User: How does a small helical binder cover a hydrophobic patch while satisfying the charged side chains and exposed loop backbone around it? The target is a GFA family protein from an unclassified Pseudoalteromonas.

Target: MELHGSCLCGGASYSVSGEVSGFYLCHCHRCQKSTGSAHGAIVFMDAAQLDWMRGEQLLTHYRVDDSRHEKCFCSVCGSSLPLLVEEQGVVMVPAGSVDNGELPQPNAHIFTSRQQGWQQYIALLPTYEEYPPKESK

Starting binder: QYSREELLRLFKIMMNMMYFMGAPDELYKEFKELYEEFLNNPDYDEEEVEKRLDKLMKEFSKNF

The predicted pose of the binder on its target:
Amino acid sequence: MELHGSCLCGGASYSVSGEVSGFYLCHCHRCQKSTGSAHGAIVFMDAAQLDWMRGEQLLTHYRVDDSRHEKCFCSVCGSSLPLLVEEQGVVMVPAGSVDNGELPQPNAHIFTSRQQGWQQYIALLPTYEEYPPKESK
Amino acid sequence: QYSREELLRLFKIMMNMMYFMGAPDELYKEFKELYEEFLNNPDYDEEEVEKRLDKLMKEFSKNF
Repeated sequence: MELHGSCLCGGASYSVSGEVSGFYLCHCHRCQKSTGSAHGAIVFMDAAQLDWMRGEQLLTHYRVDDSRHEKCFCSVCGSSLPLLVEEQGVVMVPAGSVDNGELPQPNAHIFTSRQQGWQQYIALLPTYEEYPPKESK
Repeated sequence: QYSREELLRLFKIMMNMMYFMGAPDELYKEFKELYEEFLNNPDYDEEEVEKRLDKLMKEFSKNF
């Protein structure tokens, strides 16, 4: 399987070749902080090759001291981008960075016990294809 | 109750999660050591490994 992706500004782009070994929607507090959202959406690719087609020099890495947590993002626009974990032979791919390639369905939501109050009922909200109808008096 | 193959898969999923979510270095080391013990010993008691793994997974969860 091959995935292609980029950051918001388009300055960085990549391809990843390998086997999808997992796709999780993680609601833990760290994922909330790291994304500024309800959850992270991460794809793990095993035996994967990560190639930067453009903008490898724009990457910024942040690692939490004394922990395995590392994130990679575009220094210009802040978009999360893939990270090769060489010790594991796995590439972690932010699902939202993918432009082309057929992602499988996520395996699960995890750490939902850490959801904030506003997150609990998101699936019950009204849906609109674009904008909600204008409110009338 | 997991089979040997299911346990080996669970180890890999958990170690990938430790990089994504950020396990403390010492906890990751404990996971990796247990994984290698289990991988290198086909006759390892699967119930014993499962108990040890459950303990580490509970400790991992406390960080998040």

Advisor: It has to combine packing with hydrogen bonding. Every structure and binding outcome here comes from computation, not experiment. Each variant is compared with the baseline, the best design so far.

User: What do Met18→Trp, Met21→Gln, Ala23→Lys and Lys32→Pro do?

Advisor: Predicted affinity falls sharply, and no reliable pose emerges. In the baseline, Met21 rests against target Cys26, Cys28 and Phe111. Glutamine makes that contact polar, and proline may disrupt the binder's second helix, but neither effect is isolated.

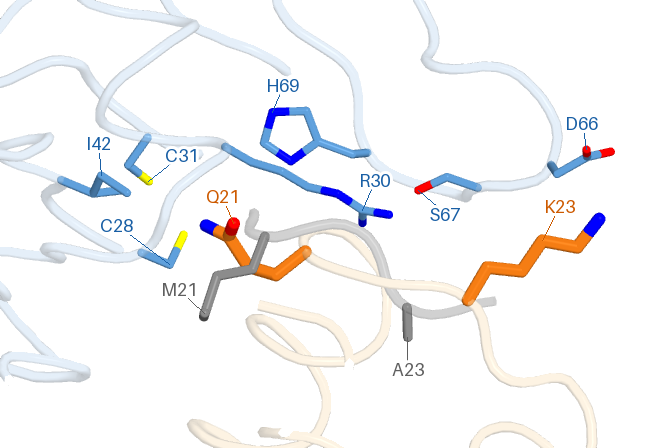
Met21→Gln and Ala23→Lys near target Cys28, Arg30 and Ser67, with old side chains gray, new ones orange and target residues blue. Here and below, any dashes link polar atoms that lie close in one sampled model; the text follows the consensus of the predictions, so the two can differ.

User: What about Asn16→Glu, Phe20→Met, Ala23→Gln and Lys32→Glu?

Advisor: This variant is predicted to bind worse. Met20 reaches target Tyr24 but loses the ring's contacts with target Cys31 and Met92. Glu32 gives up the salt bridge to target Glu87. The edits' contributions cannot be separated.

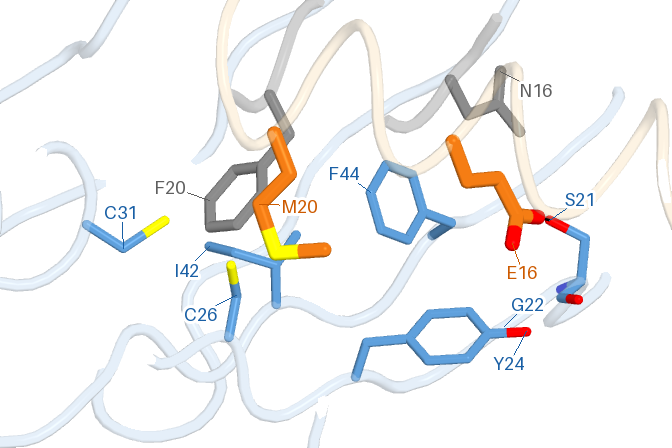
Phe20→Met and Asn16→Glu with target Ser21, Tyr24 and Phe44.

User: And Asn16→Ser, Phe20→Tyr and Tyr28→Trp?

Advisor: The predicted effect is negative. Ser16 no longer reaches target Val90, Tyr20 loses target Cys26, and Trp28 touches target Gln88 without tyrosine's hydrogen bond. Any of these losses could matter.

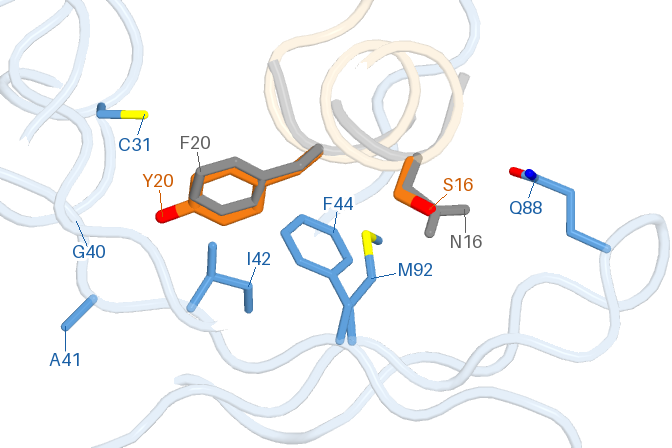
Phe20→Tyr and Asn16→Ser with target Ile42, Phe44 and Met92.

User: How do Met21→Ala, Ala23→Ser and Asp25→Val fare?

Advisor: They are predicted to weaken binding greatly. The edits remove Met21's bulk and the charge that pairs Asp25 with target Arg68, but without a dependable pose the cause stays uncertain.

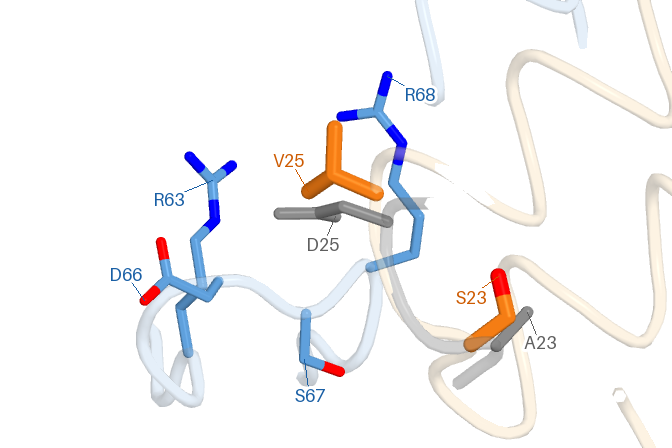
Asp25→Val and Ala23→Ser beside target Asp66, Ser67 and Arg68.

User: What happens with Tyr19→Arg, Phe20→Trp, Pro24→Phe and Phe64→His?

Advisor: Predicted affinity falls steeply, and the binder cannot be placed with confidence. Tryptophan may crowd Phe20's site against target Ile42, Phe44 and Met92, while Arg19 could repel target Arg68. Both explanations are conjecture.

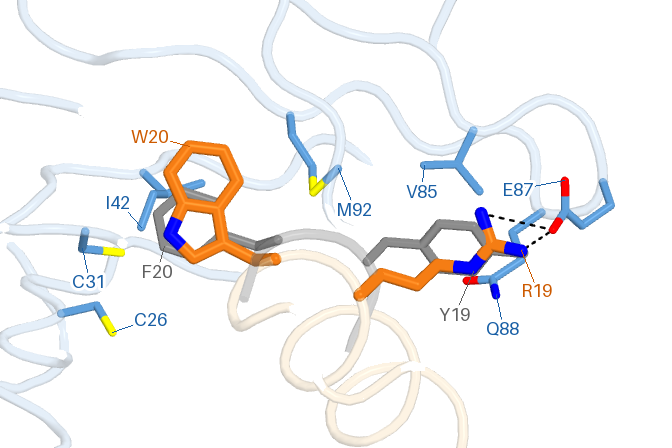
Phe20→Trp and Tyr19→Arg with target Ile42, Val85 and Met92.

User: What does Met21→Ala do alone?

Advisor: It is predicted to weaken binding. Alanine only grazes target Cys26 and Cys28 and loses target Phe111, while binder Gly22 loses its backbone hydrogen bond to target Arg30. On this baseline, methionine seems to help seat the end of the first helix.

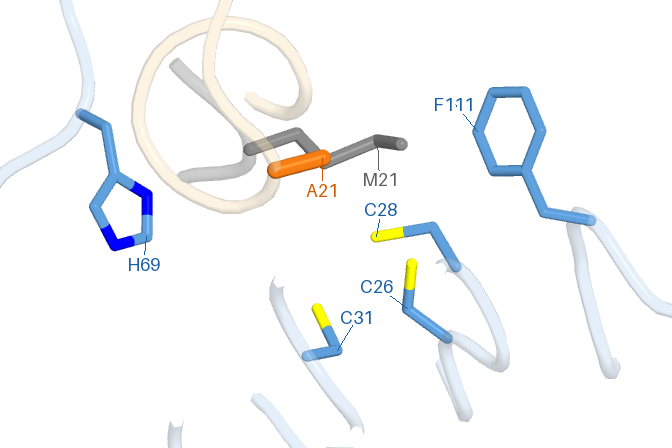
Met21→Ala with target Cys26, Cys28 and Phe111.

User: And Phe64→Gln?

Advisor: The predicted effect is neutral. The binder's last residue trades packing against target Cys28 and Arg30 for target Phe111, suggesting that its ring is dispensable. The baseline stays.

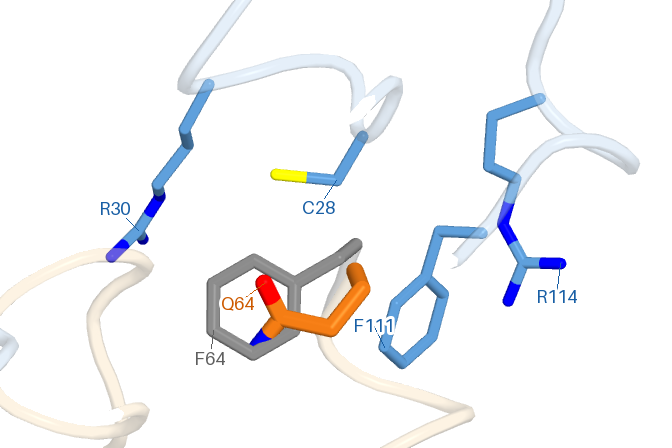
Phe64→Gln with target Cys28, Arg30 and Phe111.

User: What about Lys32→Asn?

Advisor: Predicted affinity is about unchanged. The salt bridge to target Glu87 disappears with no replacement, so it probably contributes little. The starting design remains the baseline.

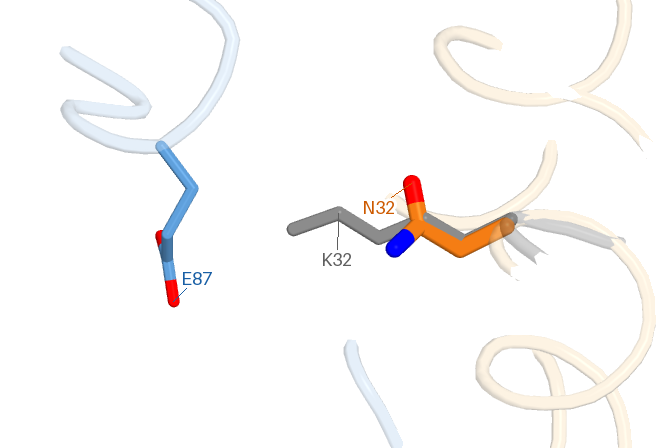
Lys32→Asn with target Glu87.

User: How do Met15→Leu, Tyr19→Leu and Phe20→Gln fare?

Advisor: Predicted affinity rises, and this becomes the baseline. On the first helix, Leu19 gives up tyrosine's hydrogen bond to target Glu87 and nestles against target Val85 and Met92, plausibly a better hydrophobic match. Gln20 still contacts target Ile42 and Phe44, and binder Gly22 gains a backbone hydrogen bond to target Ser67. Leu15 makes no lasting contact. No single edit can take the credit.

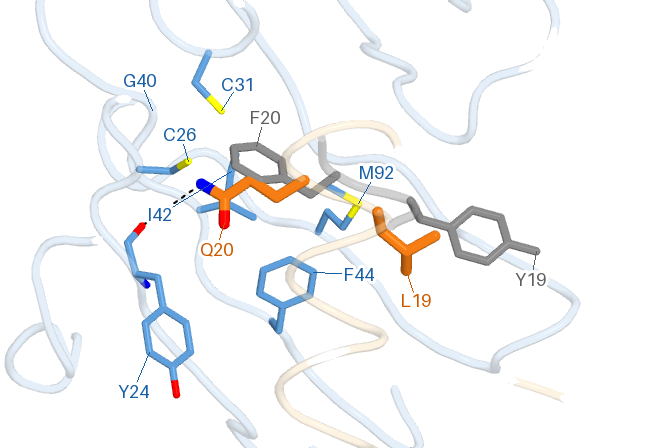
Phe20→Gln and Tyr19→Leu with target Ile42, Phe44 and Met92.

User: What does Lys32→Leu do?

Advisor: The predicted effect is positive, so Leu32 is kept. In the baseline, lysine only brushes target Glu87 and Gln88, and leucine merely grazes the latter. These contacts do not explain the gain.

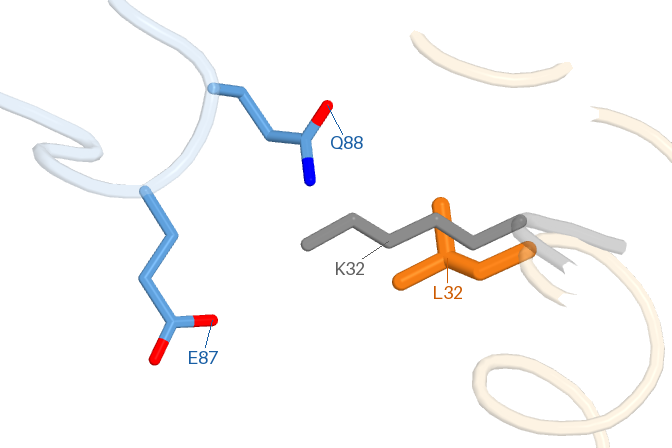
Lys32→Leu beside target Glu87 and Gln88.

User: And Gly22→Leu?

Advisor: This variant is predicted to bind far worse. In the loop after the first helix, Leu22 reaches target Val64 and Glu70 but loses the backbone hydrogen bond to target Ser67. Binder Gln20 also loses its bond to target His69. Glycine probably permits a close turn that leucine disturbs.

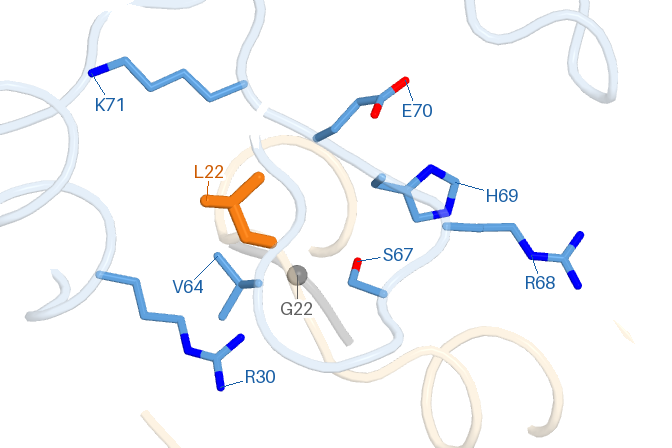
Gly22→Leu with target Val64, Ser67, His69 and Glu70.

User: What about Met17→Ile, Glu36→Lys and Phe64→Gln?

Advisor: Together they are predicted to strengthen binding, and all are carried forward. Ile17 keeps target Ile110 and exchanges target Phe111 for Tyr24. Lys36 hydrogen-bonds to the backbone of target Glu87, where glutamate has no steady contact. Gln64 sheds the ring's packing but stays bonded to target Arg114. Binder Gln20 also gains a hydrogen bond to the backbone of target Tyr24, so the benefit may be shared.

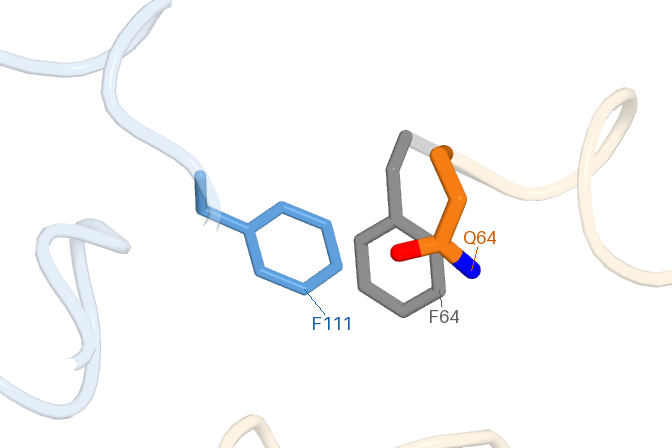
Phe64→Gln near target Phe111, with the old binder laid onto the new pose.

User: What happens with Ile17→Val, Met18→Glu and Gln20→Ser?

Advisor: The predicted effect is strongly negative. Ser20 loses the bond to target Tyr24 and the packing against target Cys26, Ile42 and Phe44, and Val17 also loses target Tyr24. Shorter side chains probably underfill the patch, though Glu18's new charge may contribute.

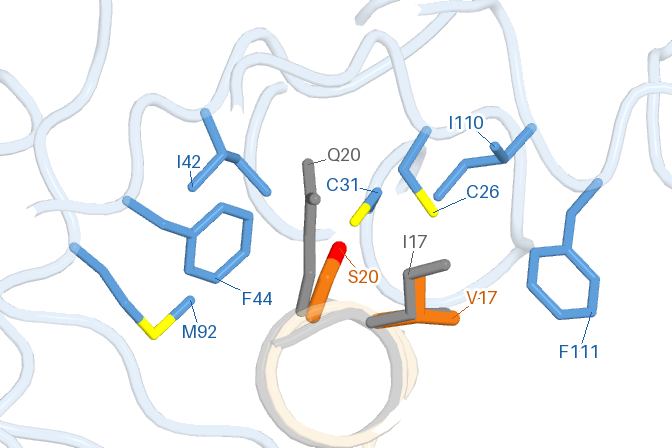
Gln20→Ser and Ile17→Val with target Cys26, Ile42, Phe44 and Ile110.

User: And Asn16→Asp, Gln20→Arg, Asp25→Glu and Gln64→Ile?

Advisor: Predicted affinity falls a long way. Arg20 loses target Tyr24 and Phe44, Asp16 loses its hydrogen bond to target Ser21, and Ile64 its bond to target Arg114. Glu25 pairs with target Arg63 and Arg68 but forfeits the backbone bond to target Asp66. Placing arginine's charge against a nonpolar surface may add to the cost.

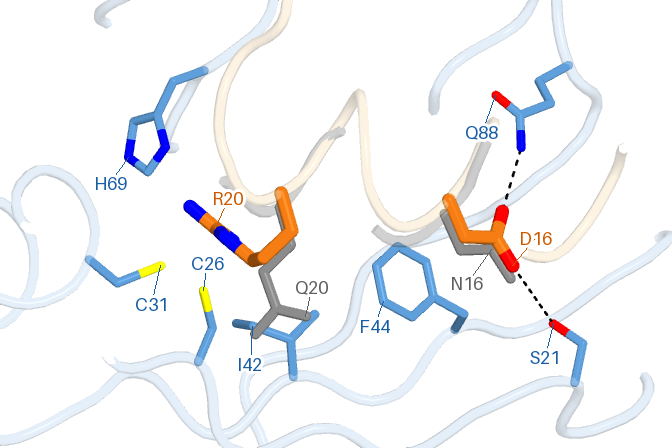
Gln20→Arg and Asn16→Asp with target Ser21, Phe44 and His69.

User: How do Leu19→Gln, Gly22→Thr and Tyr28→Glu fare?

Advisor: The variant is predicted to bind much worse, with no trustworthy pose. It makes Leu19's hydrophobic contact polar and removes the ring lying against target Arg68. Replacing Gly22 may again disturb the turn.

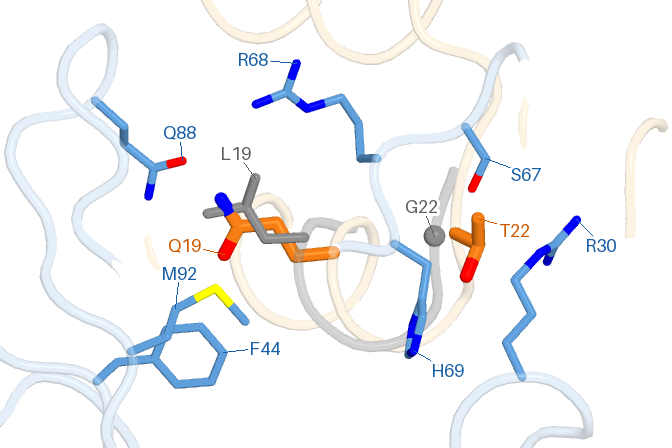
Leu19→Gln and Gly22→Thr near target Ser67, Arg68 and Met92, with the variant laid onto the earlier design's pose.

User: What about Gln1→Gly, Met21→Ala, Asp25→Val and Glu33→Lys?

Advisor: This variant is predicted to bind better and becomes the baseline. Val25, opening the second helix, loses a salt bridge to target Arg63 but keeps its packing and backbone bond with target Asp66, probably relieving repulsion between the aspartates. Ala21 loses target Cys28 yet retains target Phe111 and Arg30. Gly1 and Lys33 make no steady contact. Met21→Ala and Asp25→Val both appear in earlier losing variants, so context seems to matter.

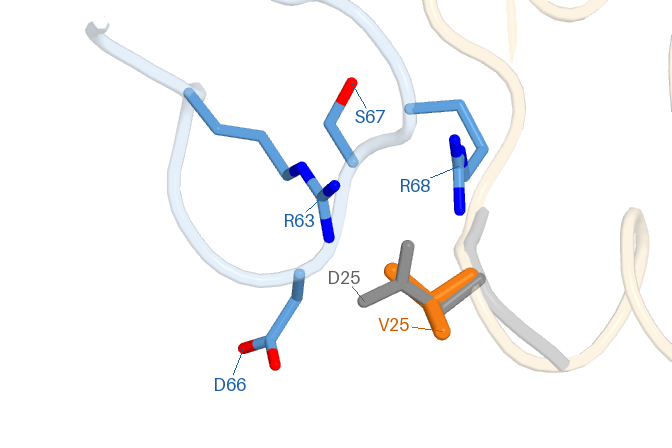
Asp25→Val with target Arg63, Asp66, Ser67 and Arg68.

User: Which design is best overall?

Advisor: This latest baseline, which is predicted to bind far better than the start and has a confidently modelled interface. It carries Gln1→Gly, Met15→Leu, Met17→Ile, Tyr19→Leu, Phe20→Gln, Met21→Ala, Asp25→Val, Lys32→Leu, Glu33→Lys, Glu36→Lys and Phe64→Gln.

Final binder: GYSREELLRLFKIMLNIMLQAGAPVELYKEFLKLYKEFLNNPDYDEEEVEKRLDKLMKEFSKNQ

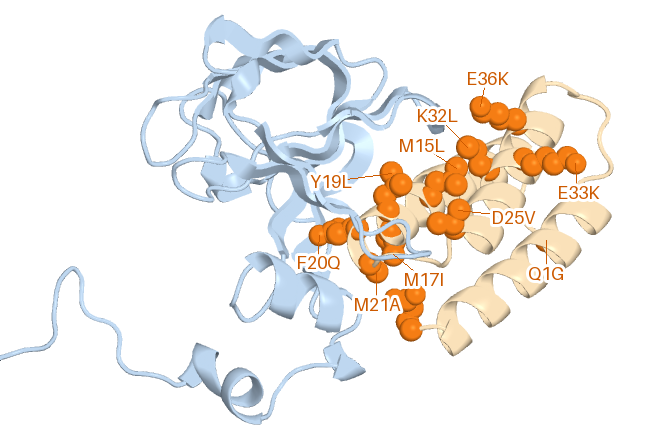
The final complex, target pale blue and binder pale orange, with side chains that differ from the start as orange spheres.

User: What does this target want from a binder?

Advisor: The predictions favor a first helix with aliphatic side chains at 17, against target Tyr24, Ile110 and Phe111, and at 19, against target Val85 and Met92. Binder Asn16 and Gln20 supply neutral amides that hydrogen-bond while covering target Phe44.

They also favor glycine at 22 and an uncharged residue at 25, in a stretch whose backbone bonds to target Asp66, Ser67 and Arg68. Binder Tyr28, Leu32 and Lys36 meet the edge around target Glu87 and Gln88.

They disfavor bulk at 22 and, less certainly because those edits come in groups, a tiny, oversized or charged residue at 20, glutamine or arginine at 19, and proline within the second helix.